A binder for this corrinoid adenosyltransferase from Bacteroidales faces a mixed surface, where exposed hydrophobic side chains on helices lie among charged groups and loops. The chemical problem is to cover the greasy parts without taking water from polar groups and leaving them unpartnered.

The target sequence: MKIYTKAGDNGMTSLCDGSRLSKDDMRIEAYGTLDELNANIGLLLSMLQADSSKNIVPPVAKATNLLIEIQENLFVIGGELARAGIKAEDLINTQSLTRKIEANIDDLSAQLPLQHHFILPGGILSAAQSHVCRTICRRAERRVVTLSHVTTLSPETLVFVNRLSDYFFILSRYLNYDSGTGEKTWKNTCR

The starting design, a minibinder of 85 residues: MSERERRFLRAARENRRRSIELVRAARAKAGPEQREALDRIEEMIERAPPSEFSETLFQIGASLPRDPALFEAWLRVIRLYLKNF

Modelled complex:
Amino acid sequence: MKIYTKAGDNGMTSLCDGSRLSKDDMRIEAYGTLDELNANIGLLLSMLQADSSKNIVPPVAKATNLLIEIQENLFVIGGELARAGIKAEDLINTQSLTRKIEANIDDLSAQLPLQHHFILPGGILSAAQSHVCRTICRRAERRVVTLSHVTTLSPETLVFVNRLSDYFFILSRYLNYDSGTGEKTWKNTCR
Amino acid sequence: MSERERRFLRAARENRRRSIELVRAARAKAGPEQREALDRIEEMIERAPPSEFSETLFQIGASLPRDPALFEAWLRVIRLYLKNF
Repeated sequence: MKIYTKAGDNGMTSLCDGSRLSKDDMRIEAYGTLDELNANIGLLLSMLQADSSKNIVPPVAKATNLLIEIQENLFVIGGELARAGIKAEDLINTQSLTRKIEANIDDLSAQLPLQHHFILPGGILSAAQSHVCRTICRRAERRVVTLSHVTTLSPETLVFVNRLSDYFFILSRYLNYDSGTGEKTWKNTCR
Repeated sequence: MSERERRFLRAARENRRRSIELVRAARAKAGPEQREALDRIEEMIERAPPSEFSETLFQIGASLPRDPALFEAWLRVIRLYLKNF
């Protein structure tokens, strides 16, 4: 078996029902960006595992478990985004996971100092990767909004993706703080 | 072919094999309409290029009938994929 096939060389791909769609279809753009986000969360998890070859602190262990739940839900959301002709009874509910994400944001935020300066992205590798996940998540949100103009989507999907970008932001801050590196700020770069 | 490519292909073959086992286990308990959907899912998994397996998972979800047993089978394949990749 080879890694590749040639079935997609003309810019076409297939749905489960045998139909073929352009790769630039709004649905393909939306779930394709979720696929990209999911892969980048996988890289973040690998970096967190490498960091935890030292002693894992409880907030990082909790983040690792939450990130895996997020990855599963991205497949569930992506399936909704890829459906043609979704109906109200087919809508998914992500509220429970969104509330869990919000609780984790609040917990991490409570452990961080108040922000007094403009923060630059960066820091240790896992923190930087969390920022990469944030930017991809924001692009995924734009694709989902575009799709929502032409198809019915679960209202909770937009809330989930929006809140998820907030999570990647606060996680990046926490990872730098926990590492003892501190956050890079505009004041530090202007000395 | 590099050793890194060989390792990837071995993992992809094992993931496919175990994914099909999960679908067949669900099929053994299924009614006629569920069996038809599970057969289509098995065919999609069997034909999926190794580098496109995540896209296959999205496409399975896109066409999956609303049914708790089918949803659970799909989730188990997702979890297996995430555990291995």

Every structure and outcome here is computed, with binding predicted from how a model scores the interface rather than measured.

What happens when the first candidate combines p.Gln59Tyr and p.Ile78Thr? In the binder, Gln59 on helix 3 only grazes the target's Tyr31, while Ile78 on helix 4 rests against its Glu72 and Phe75. Predicted affinity is far lower, and the starting design stays. The model cannot place the candidate with confidence. Threonine may cover Phe75 poorly, or tyrosine may crowd its neighbours, but the pair cannot be separated.

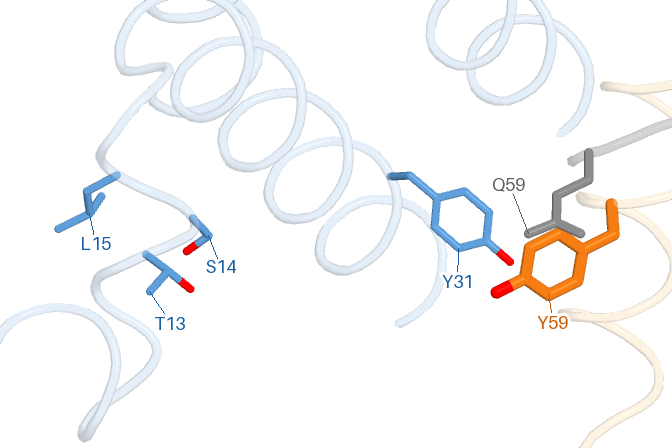
The p.Gln59Tyr substitution near target Thr13, Ser14, Leu15 and Tyr31, with the old side chain gray, the new one orange and target residues blue. Only one of the repeated predictions is pictured each time, with dashes for its possible hydrogen bonds; the discussion ignores those that don't recur across predictions.

How does the binder respond to p.Arg66Pro with p.Arg79Gln? Its loop residue Arg66 lies against the target's Asp90 and hydrogen-bonds to that backbone, and Arg79 on helix 4 forms a salt bridge with target Glu72. This candidate is inferior by the score and is dropped. Pro66 merely brushes target Arg83, Gly85 and Lys87. Gln79 hydrogen-bonds to Glu72 but offers no charge, and binder Ser54 and Tyr81 lose touch with target Phe75. Any of these losses could contribute.

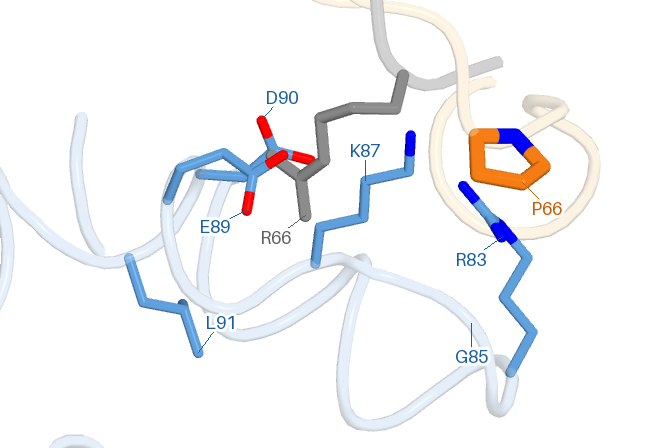
The p.Arg66Pro substitution with target Arg83, Gly85, Lys87, Glu89, Asp90 and Leu91.

What follows from p.Pro49Leu and p.Gly61Asn? Binder Pro49, in a loop, touches the target's Thr5, and Gly61 on helix 3 makes a backbone hydrogen bond to target Arg83. The pair gives much lower predicted affinity and is discarded. No reliable binding arrangement emerges. A side chain at 61 could obstruct the close approach that glycine allows, although the proline's removal may also matter.

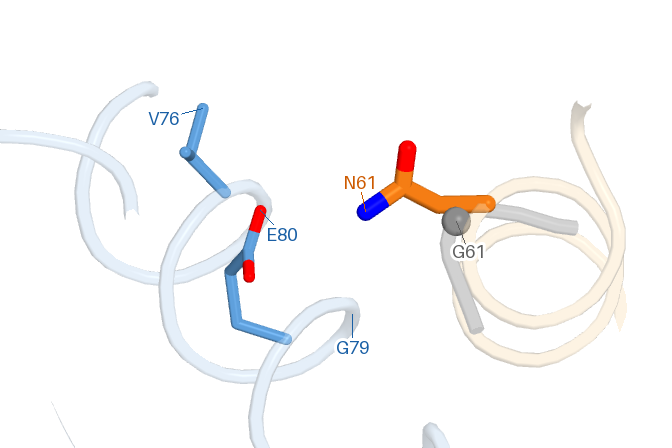
The p.Gly61Asn substitution beside target Val76, Gly79 and Glu80.

Do p.Phe8Trp and p.Gln59Asp make a difference? Binder Phe8 on helix 1 leans on the target's Ile3, and Gln59 has only its light contact with target Tyr31. Predicted affinity is about the same, so the starting design remains. Trp8 keeps the Ile3 contact, and Asp59 hydrogen-bonds to target Thr13 and Tyr31. Binder Arg40 and Ile41 reach target Cys16, and binder Met44 reaches Leu15, while Ser54 leaves target Phe75. The gains may be offset by that loss and by the cost of stripping water from aspartate.

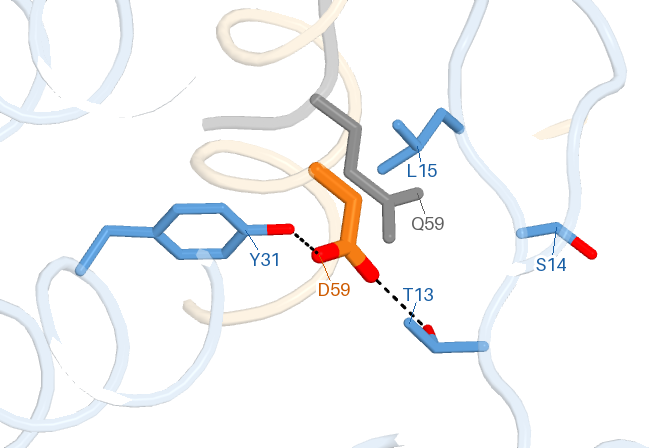
The p.Gln59Asp substitution with target Thr13, Ser14, Leu15 and Tyr31.

What about p.Ile41Leu and p.Thr56Ile? Neither Ile41 on binder helix 2 nor Thr56 on helix 3 touches the target consistently. Predicted affinity is higher, and this becomes the best design so far. Leu41 now settles against target Cys16, while Ile56 still has no lasting partner. Leucine's different branching may suit the nonpolar cysteine, but isoleucine could also help by supporting the binder's fold.

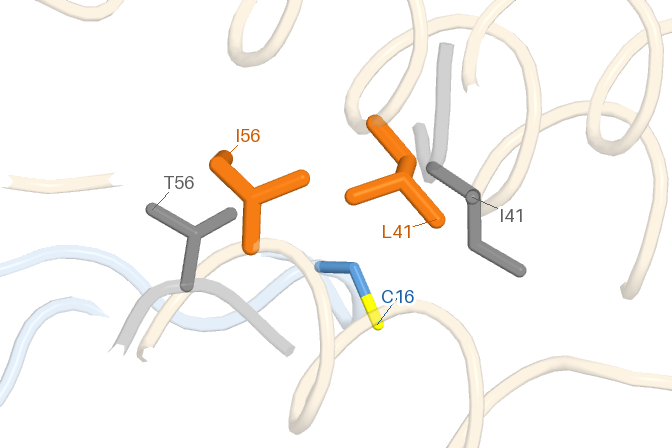
The p.Ile41Leu and p.Thr56Ile substitutions near target Cys16, with the old binder laid onto the new pose.

With those two carried forward, what does p.Ala62Pro do alone? Binder Ala62, late in helix 3, sits against the target's Ala82 and Arg83 and makes a backbone hydrogen bond to the latter. The candidate is greatly inferior by the score and is set aside. Its position on the target becomes uncertain. Proline has no amide hydrogen and constrains the backbone, so it probably distorts a helix end that fits closely here.

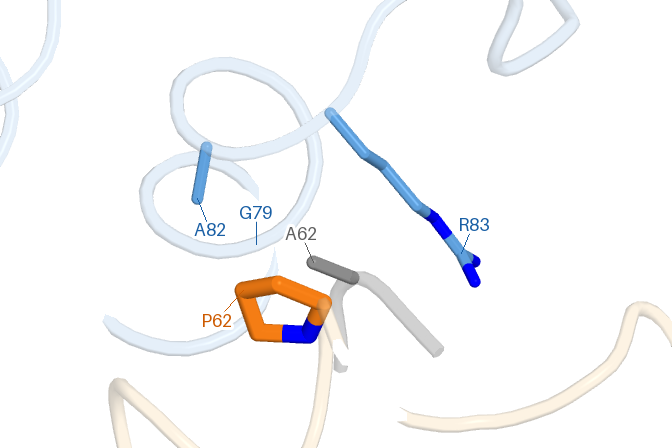
The p.Ala62Pro substitution beside target Gly79, Ala82 and Arg83.

How do two tyrosines fare, p.Ile78Tyr and p.Phe85Tyr? Binder Ile78 contacts the target's Glu72 and Phe75, and the terminal Phe85 touches its Ala39. Predicted affinity is sharply lower, and neither is kept. The model finds no convincing way to dock this candidate. Both candidates that replace Ile78 behave this way, suggesting a need for a medium-sized hydrophobic side chain, though each carries a second substitution.

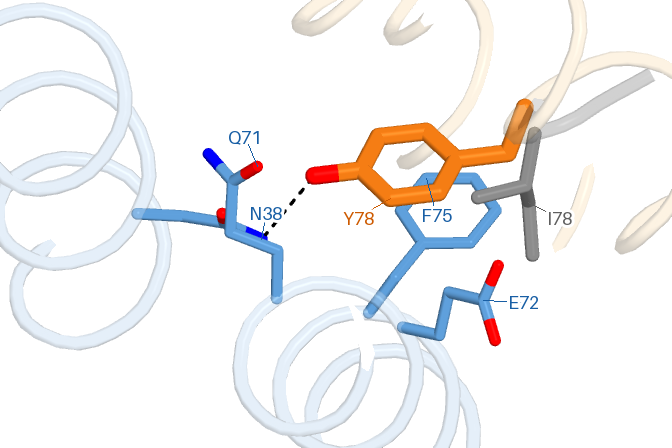
The p.Ile78Tyr substitution among target Asn38, Gln71, Glu72 and Phe75.

What does one added hydroxyl do in p.Phe58Tyr? Binder Phe58 on helix 3 nestles among the target's Tyr31, Asp35, Phe75 and Gly78. The candidate is superior by the score and takes over as the best design so far. Tyr58 retains those contacts and adds a hydrogen bond to Asp35. The likely explanation is that the ring still covers the nonpolar surface while its hydroxyl gives the nearby carboxylate a partner.

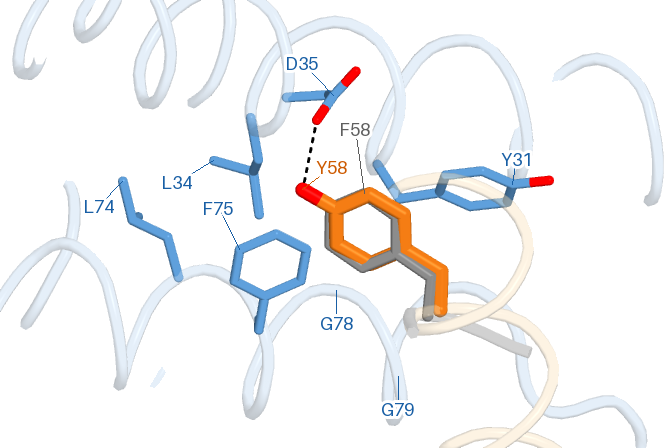
The p.Phe58Tyr substitution with target Tyr31, Leu34, Asp35, Leu74, Phe75, Gly78 and Gly79.

What is the effect of p.Arg66Ile? In the best design so far, this binder loop arginine has no persistent contact with the target. Predicted affinity comes out lower, so arginine stays. Ile66 lies against target Asp90, and the binder shifts position. Like the earlier proline, isoleucine may be too nonpolar for this charged neighbourhood, though the shift makes a local explanation uncertain.

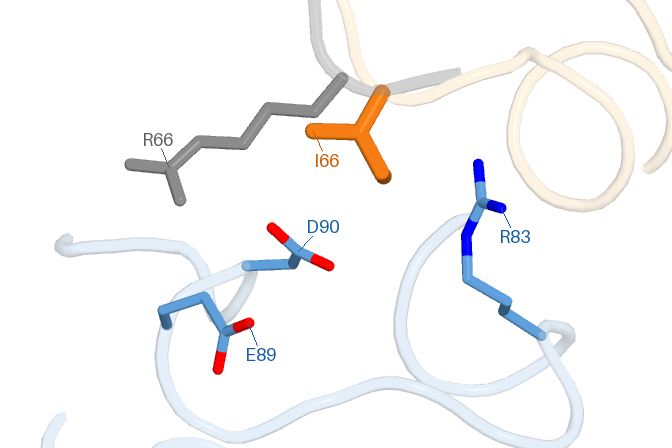
The p.Arg66Ile substitution near target Arg83, Glu89 and Asp90.

Does p.Pro49Asp alter the picture? By now, binder Pro49 has no dependable contact with the target. The two designs are roughly level by the score, and proline is retained. Asp49 finds no regular partner either. This loop position seems to have some latitude, which hints that p.Gly61Asn was the more disruptive half of the earlier pair.

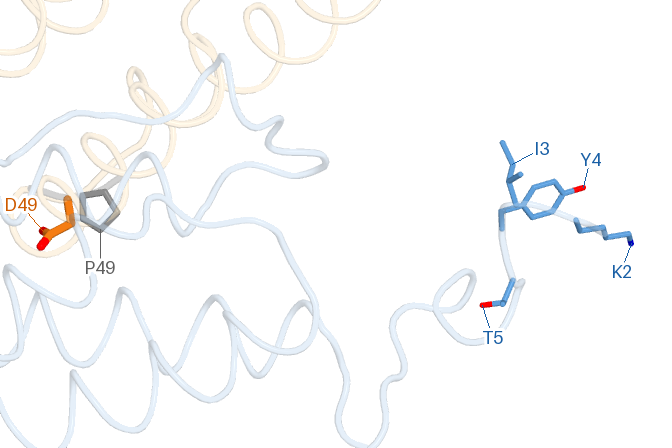
The p.Pro49Asp substitution near target Lys2, Ile3, Tyr4 and Thr5.

Where do p.Leu82Ile and p.Phe85Met lead? Binder Leu82 on helix 4 touches the target's Gln71, Glu72 and Phe75, while Phe85 now lacks a stable contact. Predicted affinity is essentially unchanged, and the pair is not adopted. Ile82 meets the same residues, and Met85 just skims target Asn38, Ala39 and Gln71. Either aliphatic isomer apparently supplies enough cover at 82.

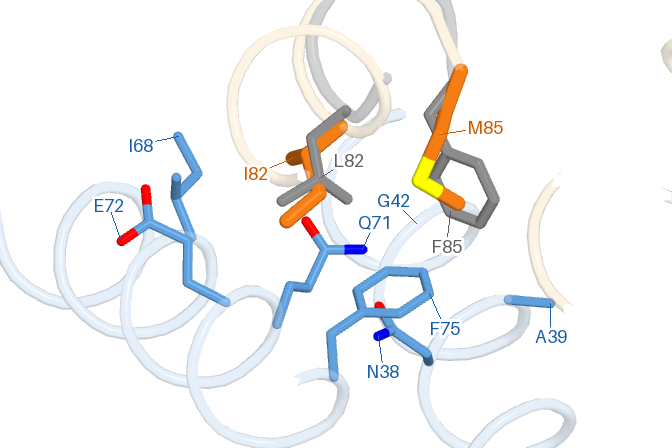
The p.Leu82Ile and p.Phe85Met substitutions with target Asn38, Ala39, Gly42, Ile68, Gln71, Glu72 and Phe75.

What comes of p.Met44Phe with p.Ser63Leu? Binder Met44 on helix 2 lightly touches the target's Ser14, and Ser63 on helix 3 is just within reach of its Arg83. The pair yields higher predicted affinity and joins the best design so far. Phe44 has no consistent target contact, and Leu63 only grazes Cys16 and Arg83. These contacts do not explain the gain, and neither substitution can be credited alone.

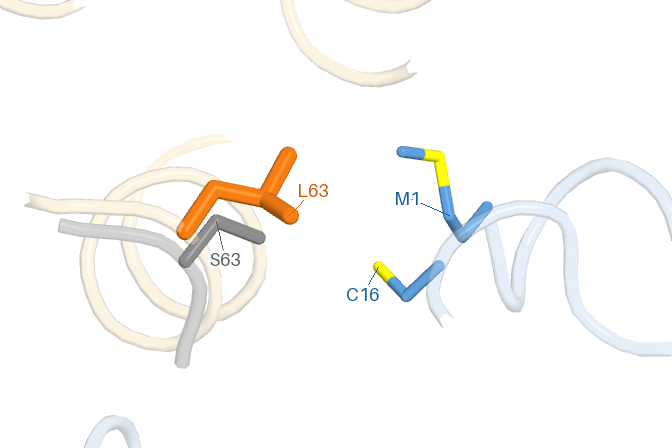
The p.Ser63Leu substitution near target Met1 and Cys16.

What if a hydroxyl is removed, as in p.Tyr81Phe? Binder Tyr81 on helix 4 rests on the target's Phe75. Predicted affinity hardly moves, and tyrosine stays. Phe81 makes the same contact, so the ring appears to do the work here. Unlike the hydroxyl at 58, this one has no evident partner on the target.

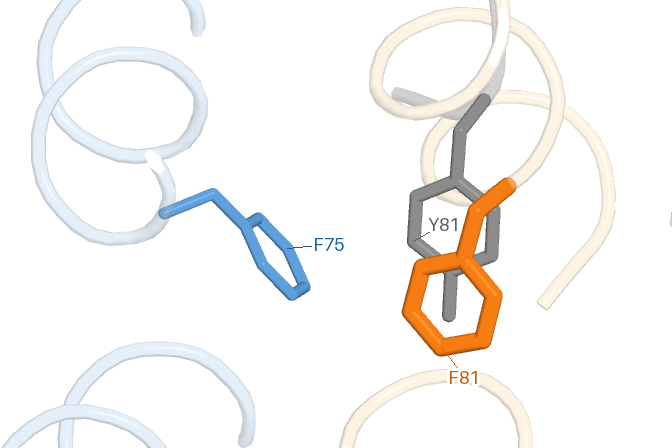
The p.Tyr81Phe substitution beside target Phe75.

How does the interface take p.Ala62Leu with p.Trp74Gln? Binder Ala62 adjoins the target's Ala82 and Arg83, and Trp74 on helix 4 covers its Phe75, Val76 and Gly79. By the score this candidate is far inferior, and it is left behind. Leu62 keeps alanine's contacts, makes a backbone hydrogen bond to Arg83 and reaches target Leu15 and Asp17, but Gln74 scarcely meets Val76. The hydrogen bonds from binder Tyr58 to Asp35 and Gln59 to Tyr31 also vanish. Losing the broad indole ring is a plausible cause, and leucine's bulk may displace helix 3.

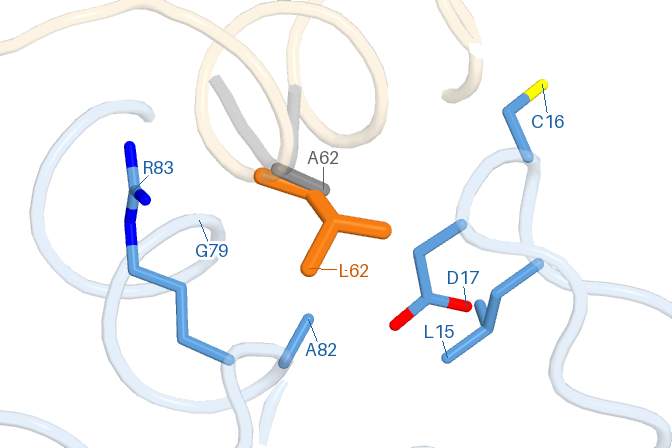
The p.Ala62Leu substitution with target Leu15, Cys16, Asp17, Gly79, Ala82 and Arg83.

What results from p.Gln59Lys and p.Leu64Ala? Binder Gln59 now hydrogen-bonds to the target's Tyr31, and the loop residue Leu64 makes a backbone hydrogen bond to its Arg83. Predicted affinity is much lower, so neither substitution is kept. Lys59 turns to hydrogen-bond with target Thr13 and the backbone of Ser14, while Ala64 loses regular contact. The new bonds apparently fail to replace the old ones. Leucine's side chain may help position the loop, though this pair cannot establish that.

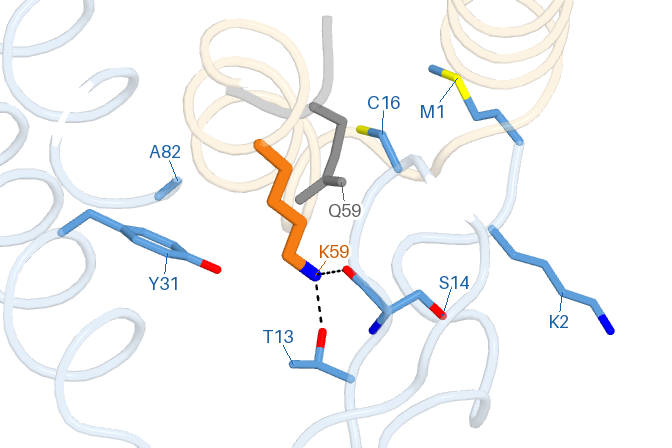
The p.Gln59Lys substitution with target Met1, Lys2, Thr13, Ser14, Cys16, Tyr31 and Ala82.

The best design overall carries p.Ile41Leu, p.Met44Phe, p.Thr56Ile, p.Phe58Tyr and p.Ser63Leu. Its predicted affinity is far higher than that of the starting design, and its interface is modelled with confidence.

The final sequence: MSERERRFLRAARENRRRSIELVRAARAKAGPEQREALDRLEEFIERAPPSEFSEILYQIGALLPRDPALFEAWLRVIRLYLKNF

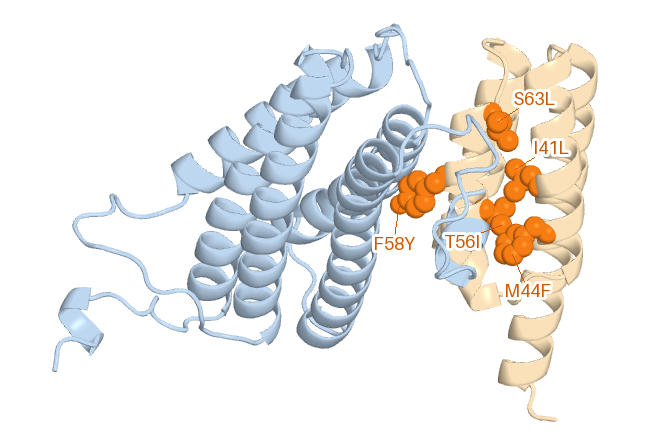
The whole final complex, with the target pale blue, the binder pale orange and side chains that differ from the start as orange spheres.

The predictions favor a binder whose helices 3 and 4 surround the target's Phe75 with hydrophobic side chains: Leu57, Tyr58, Trp74, Ile78, an aromatic ring at 81, and leucine or isoleucine at 82. Binder Phe71 and Trp74 extend that cover to target Val76. Polar groups around this patch find partners, with binder Ser54 and Tyr58 bonding to Asp35, Glu55 and Gln59 to Tyr31, and Arg79 to Glu72. Tyrosine at 58 is the one gain traced to a single substitution.

Beside the target's Arg83, the predictions favor keeping small Gly61 and Ala62, together with Leu64, preserving the backbone hydrogen bonds from 61 and 64. They argue against proline at 62 and isoleucine at 66, where arginine does better despite lying near the like-charged Arg83. More tentatively, since the evidence comes from paired substitutions, they discourage bulk at 61 or 62, tyrosine or lysine at 59, and replacing Trp74 or Ile78 with a polar residue.